Engineer: What surface does this 66-residue minibinder cover on its target, an HtaA domain-containing protein from Actinomycetes?

Target sequence: MTENSNPTILSWSVKESLLQYVRALGEISYASGLVELGDELVWPLASDHHDADGVRIAEFSGAIHLRAHDGLLDIVIADPEVRVNETQGQLSVRTALDAPERVVIATLDGIESSASVLRAEVQVTAAGSAVFGANYPSGTRLSPLTIGSDRN

Starting binder: VEEEIREILRFLERMARLGQERLIEKFKRALEEAAGMSPEERRRRLEALLGAARFSLMVMLEEARR

Predicted starting complex, target first:
């Protein structure tokens, strides 16, 4: 199936200060179609539907690997999936390339929706804190995310 | 070398006062691994540990101001 111009994407920078730190003192690599546009990360859509309860389930492809301090900071975030309704949601990721399990790394709140764009605030879960090497305690705000399509 | 270890231990004491048990466990394990390395590898690993500790502290101080 071929979409029209302006496909749906996820815009989500993980945590801006983390990316700035690793760009300066470490190494970042991108895979699976993730691209950096300016200061933003753009994750291509893999699927987007609503379940029987009206929860939106949007799956994206892409991977980022953040490494610093001889691997003492070593973070992989891949294939984010957003499950969201009008008031709350979850963000899950794979934590290694081609890993079969997902980890719910954050909850979503402050949800703002329009016909073409969804924006949410992102807060780390306890499981997400472990993925970030314990540097961001549960409840820490990550970069906000936006799901949408850019039209001419 | 000895000063880097002392600074890392002060970091661990601060993390203990802040209840950061997972960070303490992570850094203690990394220190134990470094003890088994050659002198050149150990020096580089301790410098990396000090960098990582300073990053963790910077993050915590920034988050505390919000």
């Amino acid at each position: 199936m071929t979409e029209n111009s302006n496909p749906t994407i996820l815009s989500w920078s993980v945590k801006e200060s983390l990316l700035q730190y690793v760009r300066a003192l470490g190494e970042i690599s991108y895979a699976s179609g993730l691209v950096e546009l300016g200061d933003e990360l753009v994750w291509p859509l893999a699927s987007d539907h609503h379940d029987a309860d009206g929860v939106r389930i949007a799956e994206f492809s892409g991977a980022i690997h953040l490494r610093a301090h001889d691997g003492l900071l070593d973070i992989v975030i891949a294939d984010p999936e957003v499950r969201v309704n009008e008031t709350q949601g979850q963000l899950s990721v794979r934590t290694a390339l081609d890993a079969p399990e997902r980890v719910v790394i954050a909850t979503l709140d402050g949800i703002e929706s329009s016909a073409s764009v969804l924006r949410a605030e992102v807060q780390v879960t306890a499981a997400g804190s472990a993925v970030f090497g314990a540097n961001y305690p549960s409840g820490t705000r990550l970069s906000p995310l936006t799901i949408g399509s850019d039209r001419n | 070398v000895e000063e880097e270890i002392r600074e890392i231990l002060r970091f661990l004491e601060r993390m203990a006062r802040l209840g950061q048990e997972r960070l303490i466990e992570k850094f203690k394990r990394a220190l134990e691994e470094a003890a088994g390395m050659s002198p050149e590898e150990r020096r580089r690993r301790l410098e990396a540990l000090l960098g990582a500790a300073r990053f963790s502290l910077m993050v915590m101080l920034e988050e505390a101001r919000r």

Analyst: It covers a patch made largely of loops. The structures and every change in binding are predictions, not measurements. On the binder's third helix, F55 rests against target L18, Y21, L73 and N135, while R45 and E63 form salt bridges with target D70 and K15. The second helix reaches target L72 and A134.

Engineer: In the first trial, do Q20M, L23V and L61E give the target a stronger partner than the starting binder?

Analyst: No, a weaker one is predicted. Binder L23 lay against target A134, while Q20 and L61 had no lasting contact. The variant cannot be placed reliably, so the cause is unclear.

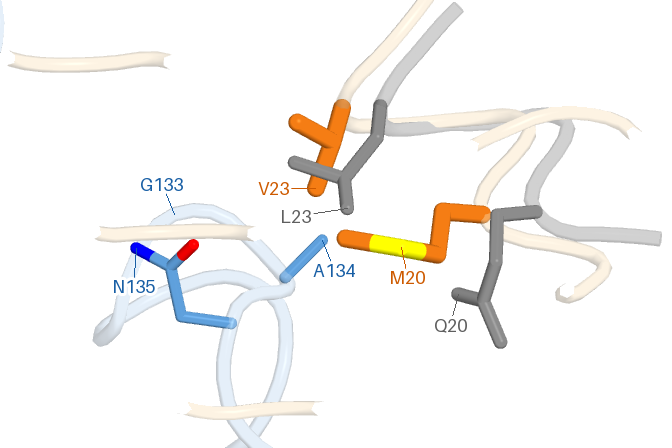
L23V and Q20M are shown with target G133, A134 and N135, with old side chains gray, new ones orange and target residues blue. These views use one predicted model apiece and draw its polar contacts as dashes; the text counts only contacts that most of the models share.

Engineer: Is the E2V, M58E and V59I variant a gain or a loss for binding?

Analyst: A predicted loss, with no dependable pose. Binder M58 grazed target Y21, and V59 sat against target Y136. A charge beside an aromatic ring may be unwelcome, but no mutation is isolated.

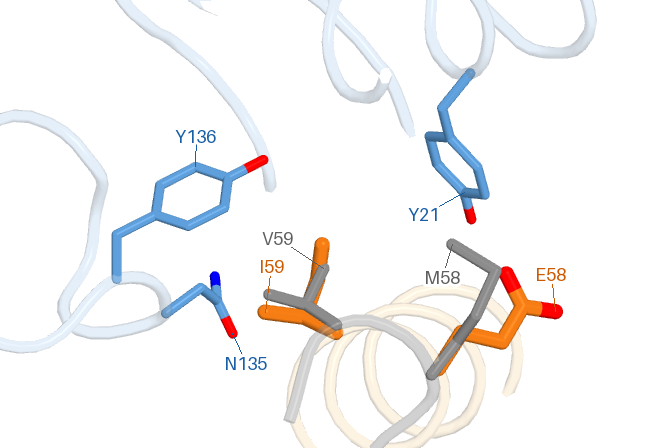
V59I and M58E appear with target Y21, N135 and Y136.

Engineer: Do I8V, L23A and A53M reduce affinity?

Analyst: No, predicted affinity seems steady, so the start remains the running best. Binder A23 only brushes target A134, where leucine packed, and positions 8 and 53 stay off the target. Binder R66 no longer sits near the like charge of target K15, possibly offsetting the lost packing.

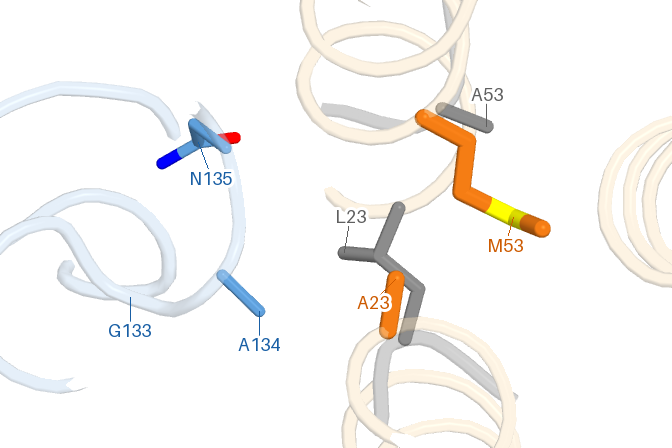
L23A and A53M appear with target G133, A134 and N135.

Engineer: If the binder carried R22G, L23I and R45K, would binding get stronger?

Analyst: No, it is expected to weaken. Binder R22 and L23 lay by target A134, and R45 paired with target D70. No trustworthy pose emerges; glycine may loosen the second helix, or lysine may pair less well.

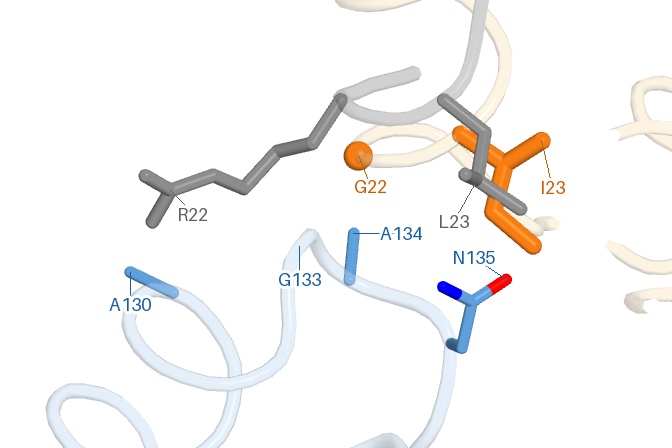
L23I and R22G appear with target A130, G133, A134 and N135.

Engineer: Do L23R, R45H and G51H make a stronger partner than the running best?

Analyst: No, a far weaker one in the prediction, with its placement uncertain. Binder G51 skimmed target Y21 and H69, where a ring may not fit. The mostly neutral H45 would also be a poor salt-bridge partner for target D70.

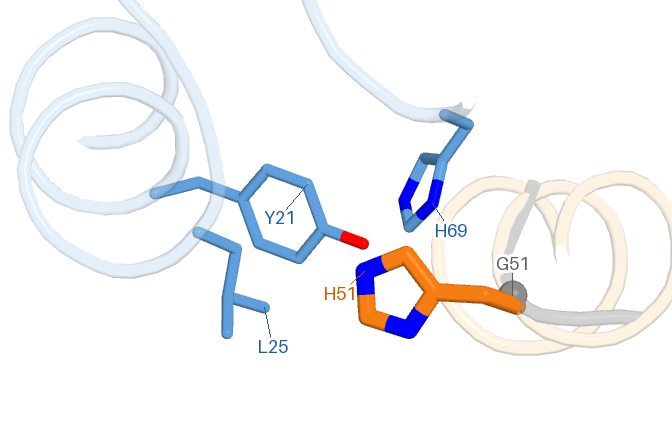
G51H is laid onto the earlier design's pose, with target Y21, L25 and H69.

Engineer: Are F27H, A30V and L61E a gain or a loss?

Analyst: A large predicted gain, and this becomes the running best. Binder A30 hardly reached target L72, whereas valine packs against it; positions 27 and 61 remain out of steady contact. Binder R22 now meets target A134, R44 pairs with target D70, and R45 settles on target L72 as A52 leaves it. Better hydrophobic cover of that leucine is plausible, though the mutations share the credit.

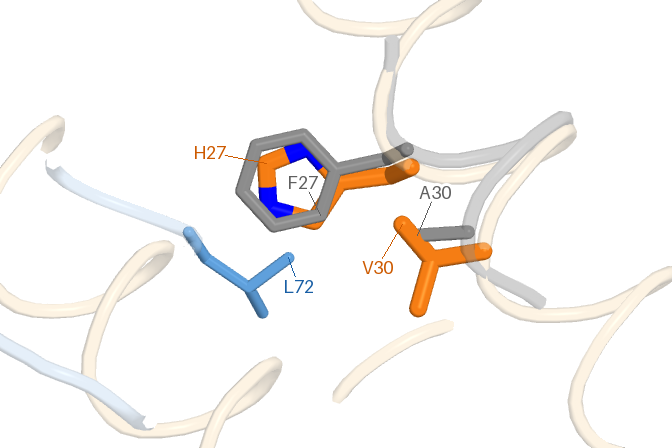
A30V and F27H appear with target L72.

Engineer: Do R45Y, L49F and V59I reduce affinity?

Analyst: Yes, computed affinity drops sharply. Binder R45 held target D70 by a salt bridge and a backbone hydrogen bond, and joined L49 against target L72. Tyrosine lacks the charge, and the new rings may crowd that loop, but there is no reliable pose to check.

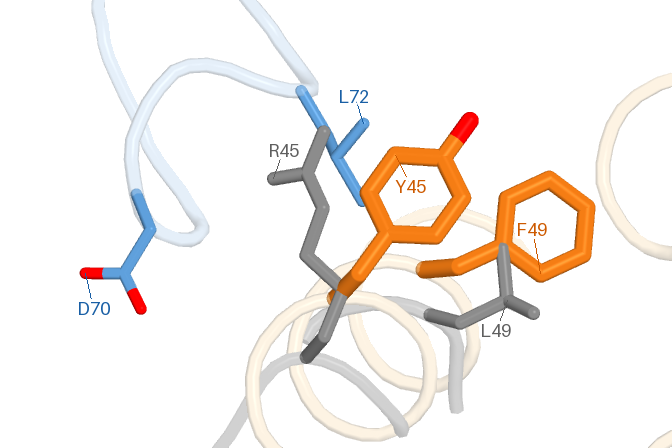
R45Y and L49F appear with target D70 and L72.

Engineer: With A48T, V59Y and E63Q, would binding get stronger?

Analyst: No, it is predicted to weaken greatly. Binder A48 and V59 fitted against target H69 and Y136, and E63 paired with target K15. The new arrangement is unresolved, but larger side chains could clash, and glutamine cannot keep a salt bridge.

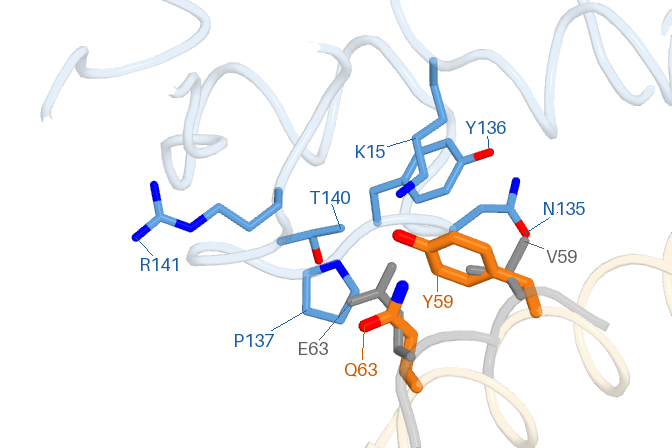
V59Y and E63Q are laid onto the earlier design's pose, with target K15, Y136 and T140.

Engineer: Do L23I, V59I and E63R give the target a stronger partner?

Analyst: No, a roughly equivalent one is predicted, so they are not kept. Binder I23 still meets target A134, and I59 shifts from target Y136 to N135. Binder R63 gives up target K15 and T140, but hydrogen-bonds to the backbone of target N135 and leans on P137. Binder R22 also bonds to target S129. The lost salt bridge therefore looks replaceable.

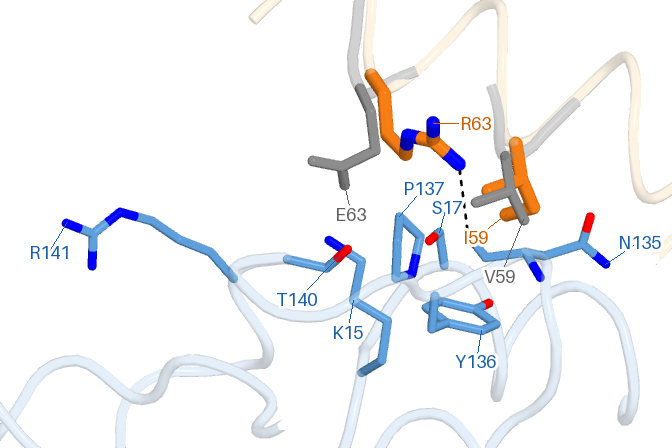
E63R and V59I appear with target K15, N135, Y136 and P137.

Engineer: Is the R44A, A48G and V59S variant a gain or a loss?

Analyst: A large computed loss. Binder A44 loses the salt bridge to target D70, and G48 only grazes target H69, where alanine packed. Binder S59 still touches target Y136, but a small polar group probably covers the ring less well. Binder R22 and K26 also let go of target A134 and G133.

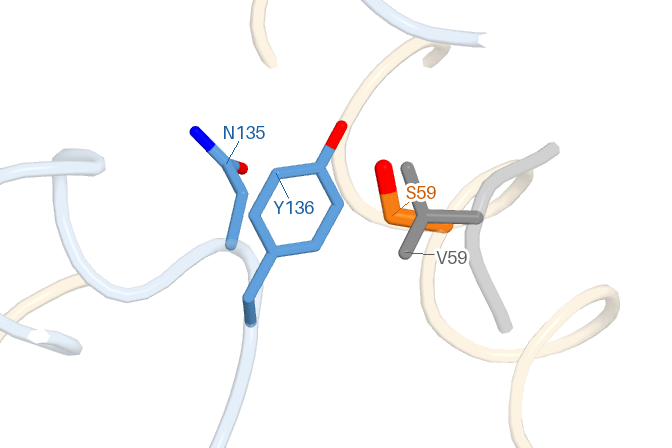
V59S appears with target N135 and Y136.

Engineer: Do V30L, R45M and G51Q reduce affinity?

Analyst: Yes, modelled affinity falls steeply. Binder L30 and M45 still cover target L72, but methionine loses the polar bonds to target D70. Binder Q51 presses on target H69, replacing glycine's backbone hydrogen bonds to target Y21 and H69. Packing apparently cannot make up for these combined losses.

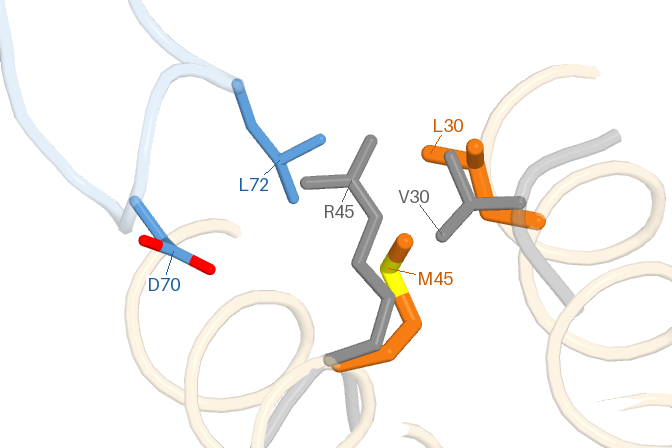
R45M and V30L appear with target D70 and L72.

Engineer: If the binder carried L18E, H27Y and V30A, would binding strengthen?

Analyst: No, it is expected to weaken. Binder A30 loses target L72, Y27 just brushes target N135, and position 18 stays clear. Target D70 also loses its salt bridge with binder R44 and its backbone bond with R45. This partial reversal of the earlier gain supports valine at 30 without isolating it.

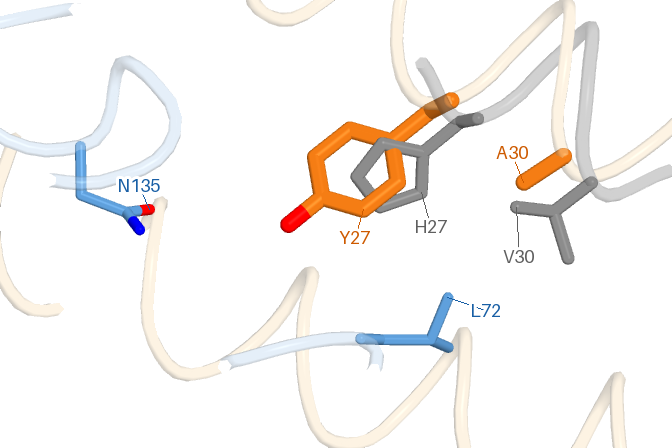
V30A and H27Y appear with target L72 and N135.

Engineer: Do A16S, G51A and M60L make a stronger partner?

Analyst: No, a weaker one is predicted. Binder A51 touches target H69 but loses the backbone hydrogen bonds, while binder M58 and E62 part from target Y21 and S17. Binder L60 gains target P137, and position 16 makes no steady contact. Even a methyl group at 51 may hold the helix too far out.

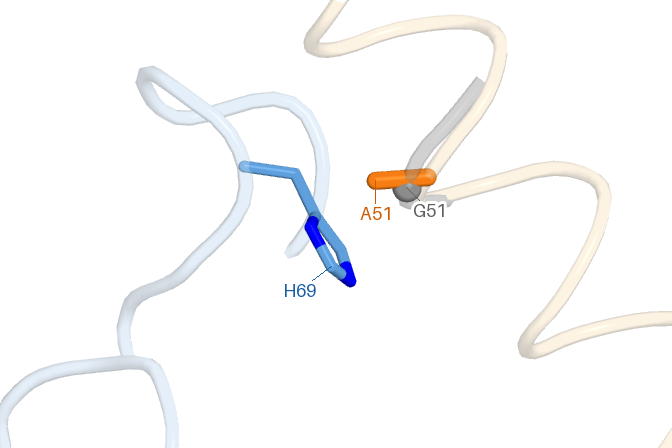
G51A appears with target H69.

Engineer: Are M15L, E21R and L23V a gain or a loss?

Analyst: A predicted gain, and all three carry forward. Binder V23 keeps target A134, while positions 15 and 21 stay off the interface. Binder Q20 and A52 pick up target P137 and L72, although E62 releases target S17 and E63 releases target K15 and T140. The binder may seat differently. L23V also featured in the first trial's loss, so its context seems to matter.

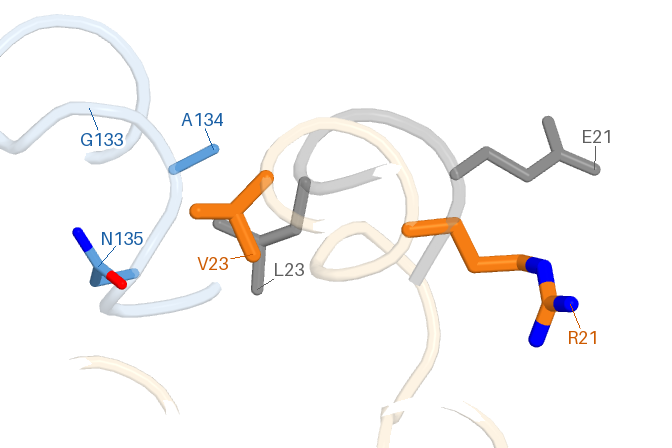
L23V and E21R appear with target G133, A134 and N135.

Engineer: Do the binder mutations L18F, L49K and E63Y reduce affinity?

Analyst: Yes, predicted affinity decreases greatly, and no convincing pose remains. Binder L18 and E63 only skimmed target P137 and T140, but L49 packed against target L72. A charge at that hydrophobic contact is one plausible cause.

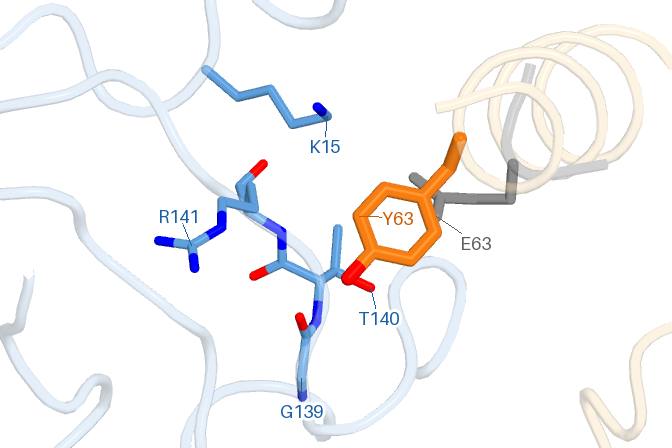
E63Y is laid onto the earlier design's pose, with target K15, G139, T140 and R141.

Engineer: With E25A, K28R and M60A, would binding get stronger?

Analyst: Yes, it is predicted to strengthen, making this the running best. None of these positions steadily touches the target before or after. Binder Q20 loses target P137, and G51 loses its bond to target Y21, so the contacts do not explain the gain.

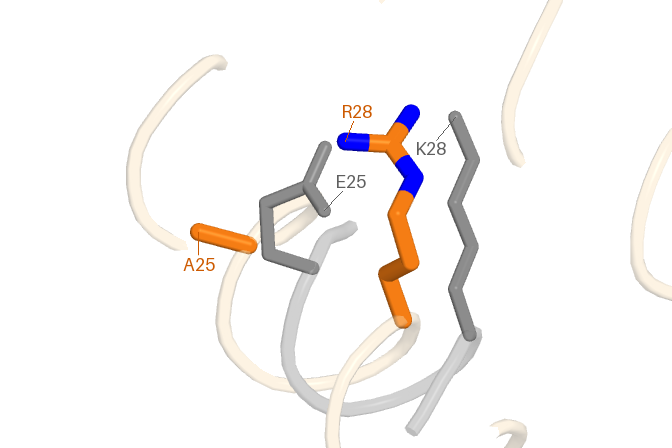
E25A and K28R are shown, with no target residue close enough to draw.

Engineer: Do V23M, L49I and F55M give the target a stronger partner?

Analyst: No, a far weaker one is predicted. Binder V23 and L49 met target A134 and L72, while F55 nestled among target L18, Y21, L73 and N135. Flexible methionine may fill that hollow less well than a ring, though the variant has no settled pose and any of the mutations could contribute.

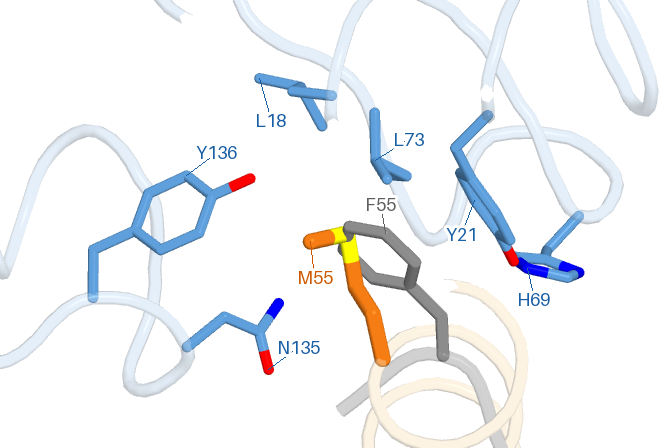
F55M appears with target L18, Y21, L73 and N135.

Engineer: Which design is best overall?

Analyst: The one carrying M15L, E21R, L23V, E25A, F27H, K28R, A30V, M60A and L61E. It is predicted to bind far better than the start, with a confidently modelled interface.

Its sequence: VEEEIREILRFLERLARLGQRRVIAKHRRVLEEAAGMSPEERRRRLEALLGAARFSLMVAEEEARR

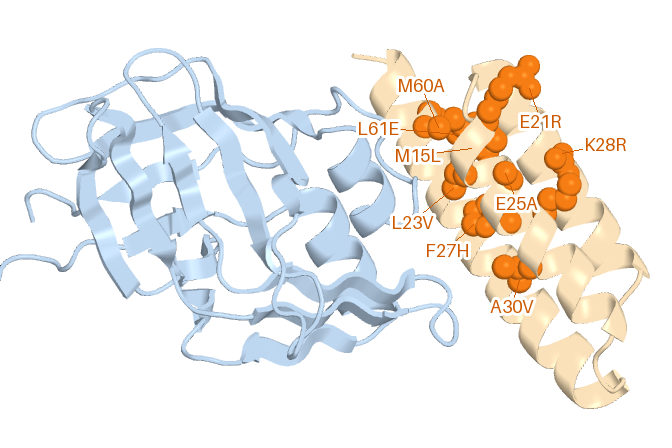
The whole final complex shows the target in pale blue and the binder in pale orange, with side chains that differ from the start as orange spheres.

Engineer: What does this target want from a binder?

Analyst: The predictions favor hydrophobic cover of target L72, supplied by binder V30, A48, L49, A52 and the stem of R45. They favor small residues facing target H69, especially binder G51, whose backbone bonds to it. Binder F55 supplies a central aromatic ring, with nonpolar M58, V59 and V23 against target Y21, Y136 and A134. Around these, binder R22 hydrogen-bonds to target S129, K26 to the backbone of target L72 and G133, and S56 to target N135.

Salt bridges are less clear: the one from binder E63 to target K15 seems replaceable, and those to target D70 are absent from the best design, although every variant replacing binder R44 or R45 fared worse. Since mutations always came in groups, the cautions are inferences: avoid a side chain at binder position 51, charge or bulk at 49, serine or tyrosine at 59, and losing the ring at 55.